Target, UPF0260 protein HOJ17_05975 from Gammaproteobacteria: MKESTQTGFWKTTAPNEMTSEQWESLCDGCGRCCLQKLIDDDTPLMYHTSVACRYLDLKSCKCSVYETRQDKVSDCTLVTPDTVAEFNWLPETCGYRRVSAGKDLPDWHPLVTGDPKSTVKAGMTVRKWAVSEAKVPESRWGEHIIEIQHLGE

Starting design, a 65-residue minibinder: GRRLSDFLRGMSEEQLEKYEKQRVSILVKMLRNPGSKEYEQAREYLKQRSDDPELIRRVQERLAQ

A model of the two together, with the target as the first chain:
């Protein structure tokens, strides 16, 4: 039973008790988890690039194949209440990460503002600097490695 | 994911400095969460590179900030 006078479900509802709709609404639409990554098999290091998955619509910062994304992209990041702790590379502003850590959402988050475009208006999406992998040959992805601050630091 | 090693060959000195800076930043981020799997992975990574004191020094300097 909730014991709060709080107006936001994310402040009082445990992640594993959220409905799917509630959980998915924690996503701010920033697009950072859809960036292509470079790794070495024998190391734990993961470098992010400014190259976005071909299915990330850079105008809306929404996945164009969301319901079937795991069929279309076998290594798609799937953030669930059970897996969120394993993705410590998620940006500090990520709603999944913050709420699972017991933190409030940023002031610009759509759940806080009531405006579905507030992440874009705050300049917090990849749309201004990412480029679709449809336009970048894989052989050139190394030229697109980005600094960690683009991940919401 | 794609292998980073495929892209390191032939890089200019400037490009290599950028990648080394990112390696340090990644390790620092991993090391800021003691008790995590990533923390232990970063510790093990650095342990295996004890012959690279400049890397270790850069990581330590960043952690002090």
């Amino acid at each position: 039973m909730k014991e709060s006078t709080q107006t936001g479900f994310w402040k009082t509802t445990a992640p594993n008790e959220m409905t799917s709709e509630q959980w998915e609404s924690l996503c701010d639409g920033c697009g950072r988890c859809c960036l292509q990554k470079l790794i070495d098999d024998d190391t734990p290091l993961m470098y992010h690039t400014s190259v976005a998955c071909r299915y990330l619509d850079l105008k809306s910062c929404k996945c164009s194949v969301y319901e079937t994304r795991q069929d279309k992209v076998s290594d798609c990041t799937l953030v669930t209440p059970d897996t969120v702790a394993e993705f410590n590379w998620l940006p500090e502003t990520c709603g999944y990460r913050r709420v699972s850590a017991g933190k409030d959402l940023p002031d610009w988050h759509p759940l806080v503002t009531g405006d579905p475009k507030s992440t874009v208006k705050a300049g917090m999406t990849v749309r201004k600097w990412a480029v679709s992998e449809a336009k970048v040959p894989e052989s050139r992805w190394g030229e697109h490695i980005i600094e960690i601050q683009h991940l919401g630091e | 994911g794609r292998r980073l090693s495929d892209f390191l060959r032939g890089m200019s000195e400037e490009q290599l400095e950028k990648y080394e800076k990112q390696r340090v930043s990644i390790l620092v981020k991993m090391l800021r969460n003691p008790g995590s799997k990533e923390y232990e992975q970063a510790r093990e990574y650095l342990k295996q590179r004890s012959d690279d004191p400049e890397l270790i020094r850069r990581v330590q300097e960043r952690l002090a900030q």

The site ran along the target's strand residues Leu38, Ile39 and Tyr47, the acidic loop carrying Asp40 and Asp41, and a stretch from Glu138 to Ile148. The binder met it with its N-terminal loop and three helices. Every complex here was modelled, so all outcomes are predictions rather than measurements.

## Step 1: F7K, Y19F, Q41E, Y45F

The predicted effect of these four swaps was negative, and the variant could not be placed reliably. Binder Phe7 had rested against target Leu38 and Gly142, a largely nonpolar spot that may not suit lysine. Binder Tyr19 lost its hydroxyl, Gln41 became charged beside target Pro44, and Tyr45 became less polar. No single swap could be blamed.

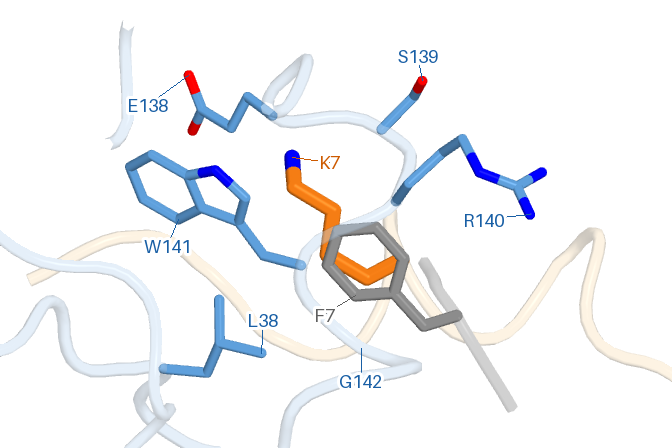
F7K near target Leu38, Glu138 and Gly142, with the old side chain gray, the new one orange and the target's residues blue. Dashes in these pictures mark polar contacts in a single prediction; only those that persist from model to model count as bonds in the text.

## Step 2: R3F, I26L, L27K, E38D

This combination ranked far lower, with no dependable model of the complex. Binder Leu27 had touched target Leu45, an unpromising neighbor for lysine. The other swaps removed a charge beside target Asp41, reshaped a contact with Tyr47 and shortened a hydrogen-bond partner of Asn88. Any of them may have contributed.

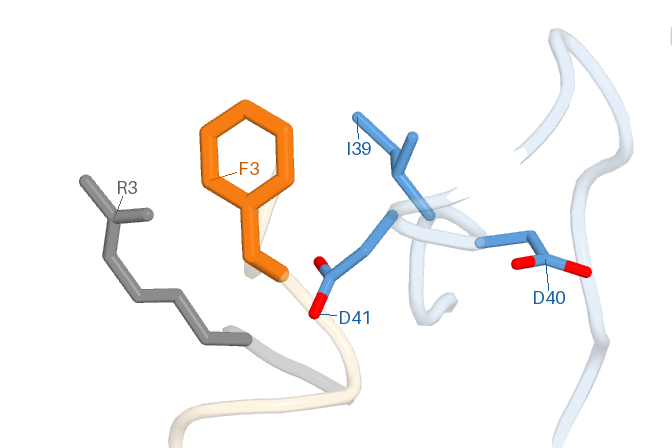
R3F beside target Ile39, Asp40 and Asp41.

## Step 3: K21R

K21R left the ranking essentially unchanged. Lysine and arginine both formed a salt bridge from the binder's second helix to target Glu147, so either positive group apparently served in this setting.

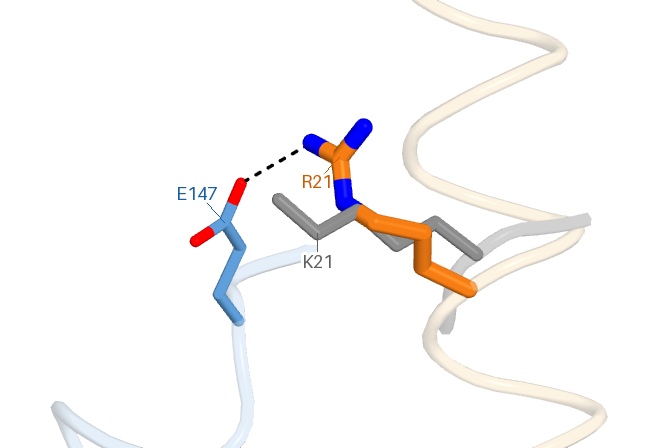
K21R beside target Glu147.

## Step 4: R3N

With R3N, the modelled interface held steady. Arg3, in the binder's opening loop, had formed a salt bridge with target Asp41, whereas asparagine only grazed Ile39 and Asp40. The bridge therefore seemed dispensable.

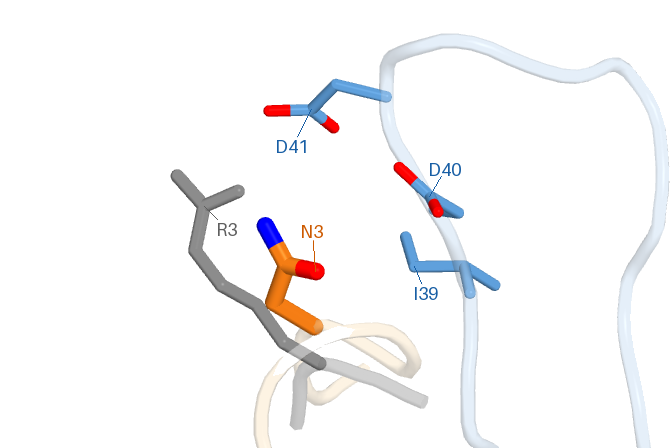
R3N near target Ile39, Asp40 and Asp41.

## Step 5: L4F

L4F had a strongly negative predicted effect, leaving the binder's placement uncertain. Leu4, in its first helix, had nestled among target Leu38, Asp40 and Tyr47 while its backbone hydrogen-bonded to Ile39. A rigid aromatic ring was probably too bulky for that space.

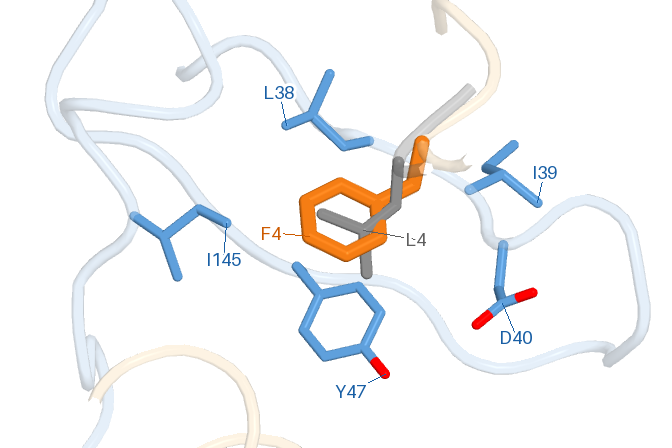
L4F among target Leu38, Ile39, Asp40 and Tyr47.

## Step 6: L4A, Q41W

The modelled interface improved with this pair, which became the baseline. Binder Ala4 gave up contact with target Leu38 and Asp40 but kept Tyr47 and the backbone bond to Ile39. On the third helix, Gln41 had reached only target Pro44, while tryptophan covered Thr43, Pro44 and Leu45. Its broad ring plausibly outweighed the loss at position 4, although neither swap was tried alone.

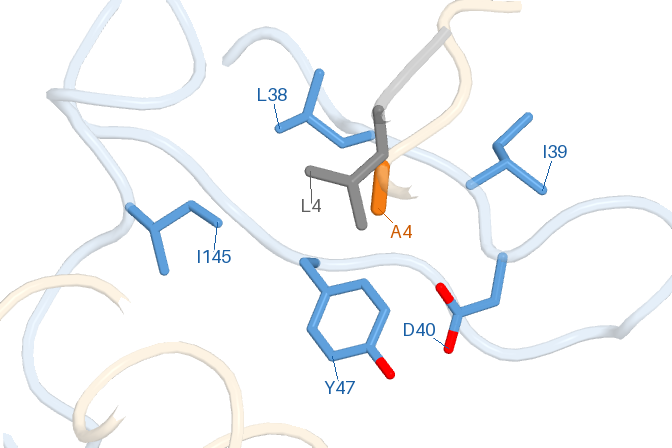
L4A among target Leu38, Ile39, Asp40 and Tyr47.

## Step 7: R3L, Y19R, L27N, R62P

These swaps ranked far below the baseline and yielded no trustworthy complex. Binder Tyr19 had lain against target Tyr47 and Ile145 and hydrogen-bonded to Asp40, and Leu27 had met target Leu45. More polar replacements may have disrupted that packing. Proline could also have distorted the binder's fourth helix.

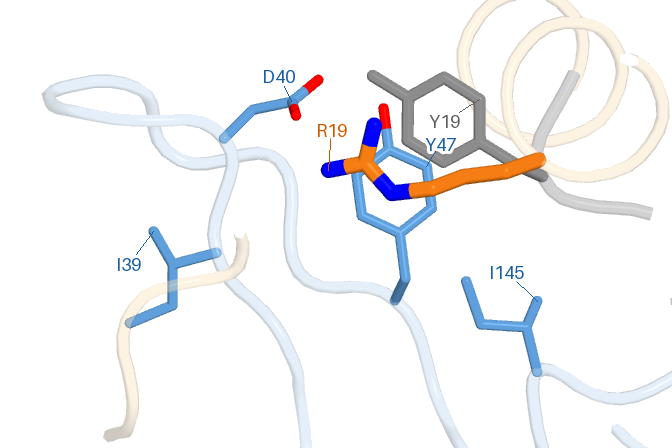
Y19R, laid onto the earlier design's pose, near target Asp40, Tyr47 and Ile145.

## Step 8: K21R, W41Q

Together, these swaps made the modelled interface deteriorate. Binder Arg21 formed a salt bridge with target Glu147, but Gln41 retreated to Pro44 alone, and Ala4 lost its backbone bond to target Ile39. Since K21R had been harmless earlier, losing the tryptophan was the likelier cause.

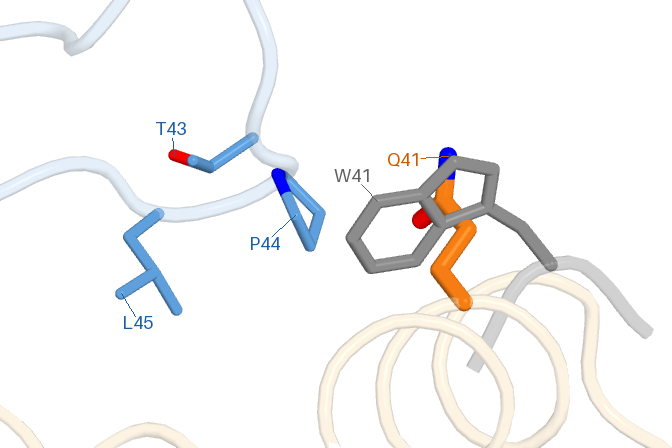
W41Q beside target Thr43, Pro44 and Leu45.

## Step 9: A4V, F7M, K18E, I26F

The predicted effect was sharply negative, and no convincing arrangement emerged. K18E put a negative charge near target Glu147, inviting repulsion. The other swaps reshaped nonpolar contacts with target Leu38, Leu45 and Tyr47, so the cause remained unresolved.

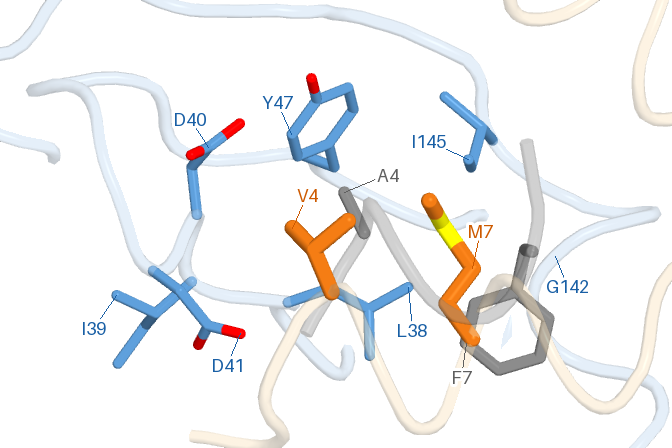
A4V and F7M near target Leu38, Ile39, Tyr47 and Gly142.

## Step 10: F7H

On its own, F7H ranked much lower, without a reliable placement. Binder Phe7 had contacted target Leu38, Ser139 and Gly142. A smaller, more polar ring may have offered too little nonpolar surface while the neighboring position 4 held only alanine.

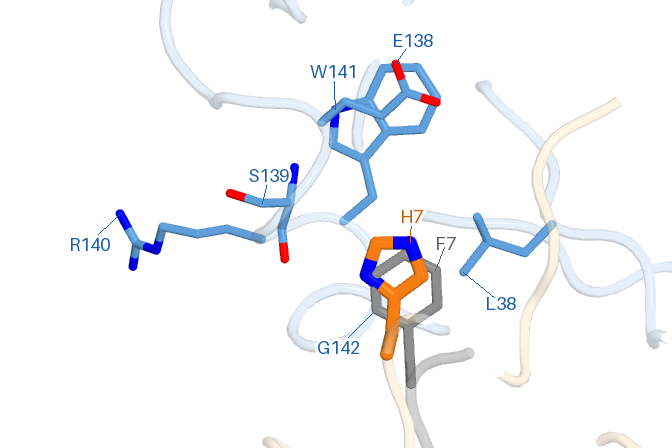
F7H near target Leu38, Ser139, Trp141 and Gly142.

## Step 11: Y19H

The modelled interface deteriorated greatly with Y19H, and the binder's position became doubtful. Histidine is shorter and more polar than tyrosine, and probably could not reproduce its packing against target Tyr47 and Ile145 or its hydrogen bond to Asp40.

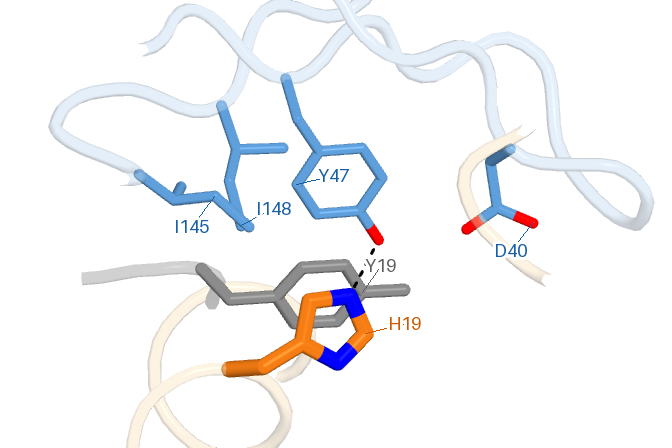
Y19H near target Asp40, Tyr47 and Ile145.

## Step 12: A4L, F7H, K18R, Q22E

This variant ranked higher and became the baseline. Binder Leu4 regained target Leu38 and Asp40. His7 kept phenylalanine's contacts, added target Trp141 and hydrogen-bonded to the backbone of Gly142. Where Lys18 had merely rested against the target, arginine hydrogen-bonded to the backbones of Glu143 and Ile145. Glu22 stayed against target Tyr47 but exchanged glutamine's bonds to the His48 and Ile146 backbones for bonds to the Ile148 backbone and Gln149.

The credit belonged to the group. The histidine that had fared badly in step 10 was now accommodated, perhaps because leucine restored the nonpolar packing beside it.

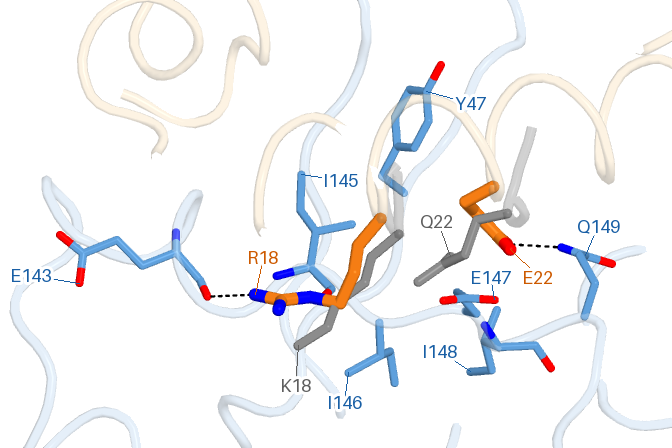
Q22E and K18R near target Tyr47, Glu143, Ile145, Ile148 and Gln149.

## Step 13: K21R

Here the predicted effect of K21R was positive, and it was carried forward. Binder Lys21 had touched target Glu147 without forming a salt bridge, and the longer arginine supplied one. In step 3, lysine already made that bridge, which may explain why the same swap had added nothing then.

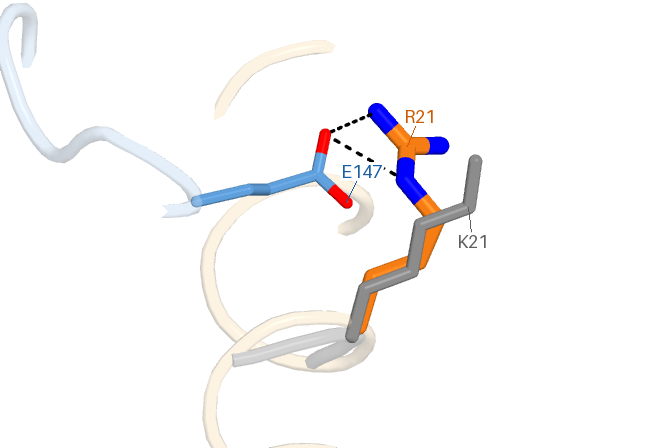
K21R next to target Glu147.

## Step 14: Q15D, R23A, S25E, W41R

These swaps ranked far lower and gave no credible complex. R23A and W41R removed or replaced binder side chains that had covered target Leu45, while Q15D placed an acid beside target Glu143. S25E added bulk and charge near target Gln149. Lost packing and repulsion were both plausible causes.

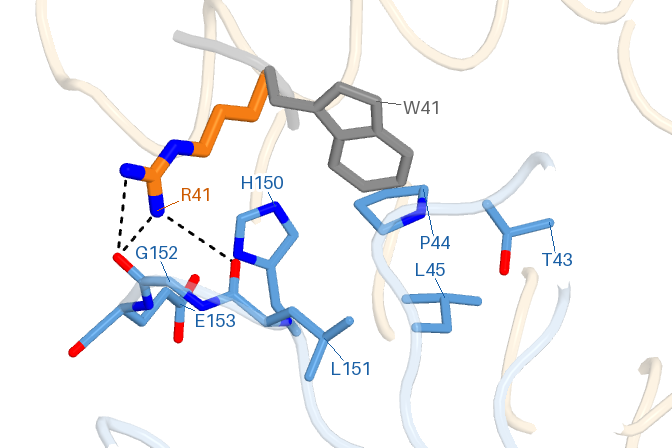
W41R beside target Thr43, Pro44 and Leu45.

## Step 15: R3E

R3E had a neutral predicted effect and was not kept. Binder Glu3 lost the salt bridge and sat near the like charges of target Asp40 and Asp41, but hydrogen-bonded to the Asp41 backbone. As in step 4, charge seemed to matter little here.

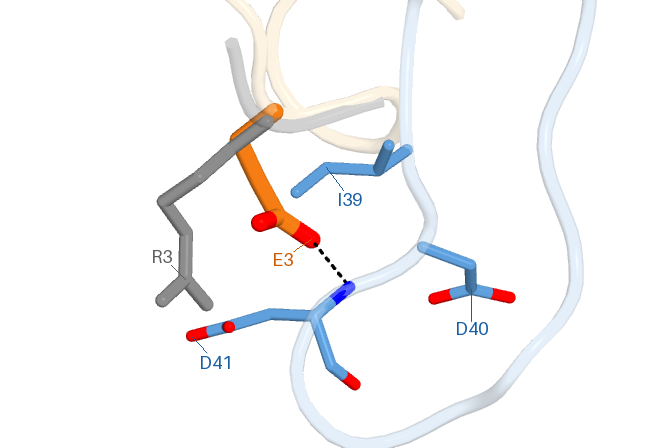
R3E near target Ile39, Asp40 and Asp41.

## Step 16: I26Y, K29T

With this pair the modelled interface deteriorated severely, and the placement was again unreliable. Binder Ile26 had fitted against target Leu45, Tyr47 and Gln149, where tyrosine may have been too large. K29T removed a like charge near target Arg97, but its separate effect was unknown.

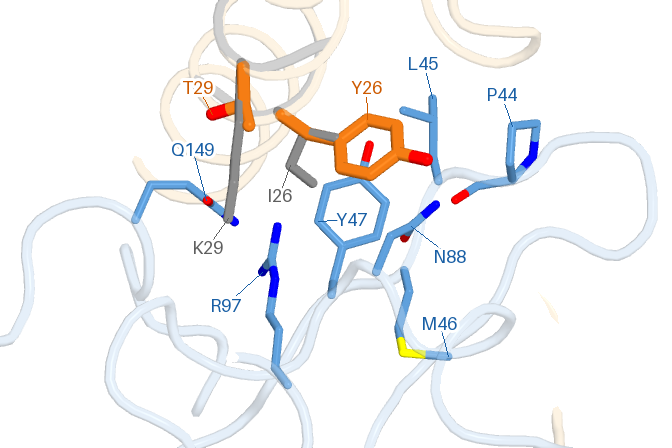
I26Y and K29T, laid onto the earlier design's pose, near target Leu45, Tyr47, Arg97 and Gln149.

## What the predictions favored

The best design came from step 13: GRRLSDHLRGMSEEQLERYERERVSILVKMLRNPGSKEYEWAREYLKQRSDDPELIRRVQERLAQ

It carried F7H, K18R, K21R, Q22E and Q41W, with leucine restored at position 4. It ranked far above the start, and its interface was predicted with confidence.

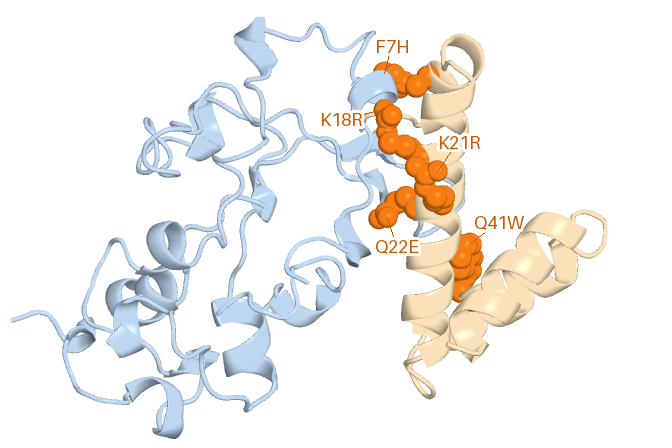
The whole final complex, with the target pale blue, the binder pale orange and the side chains that differ from the start as orange spheres.

The predictions favored nonpolar cover along target Leu38, Pro44, Leu45 and Tyr47, supplied by binder Leu4, Tyr19, Ile26 and the broad ring of Trp41. Along target Gly142 to Gln149, they favored hydrogen bonds from binder His7, Arg18 and Glu22, which were gained together, and an arginine at position 21 to pair with target Glu147. Binder position 3 tolerated positive, neutral and negative polar side chains.

The clearest things to avoid in the binder were phenylalanine at position 4, histidine at 19, and histidine at 7 without its accompanying swaps. Aromatic rings at 26 and polar residues at 27 were also suspect, though they were tried only in combinations.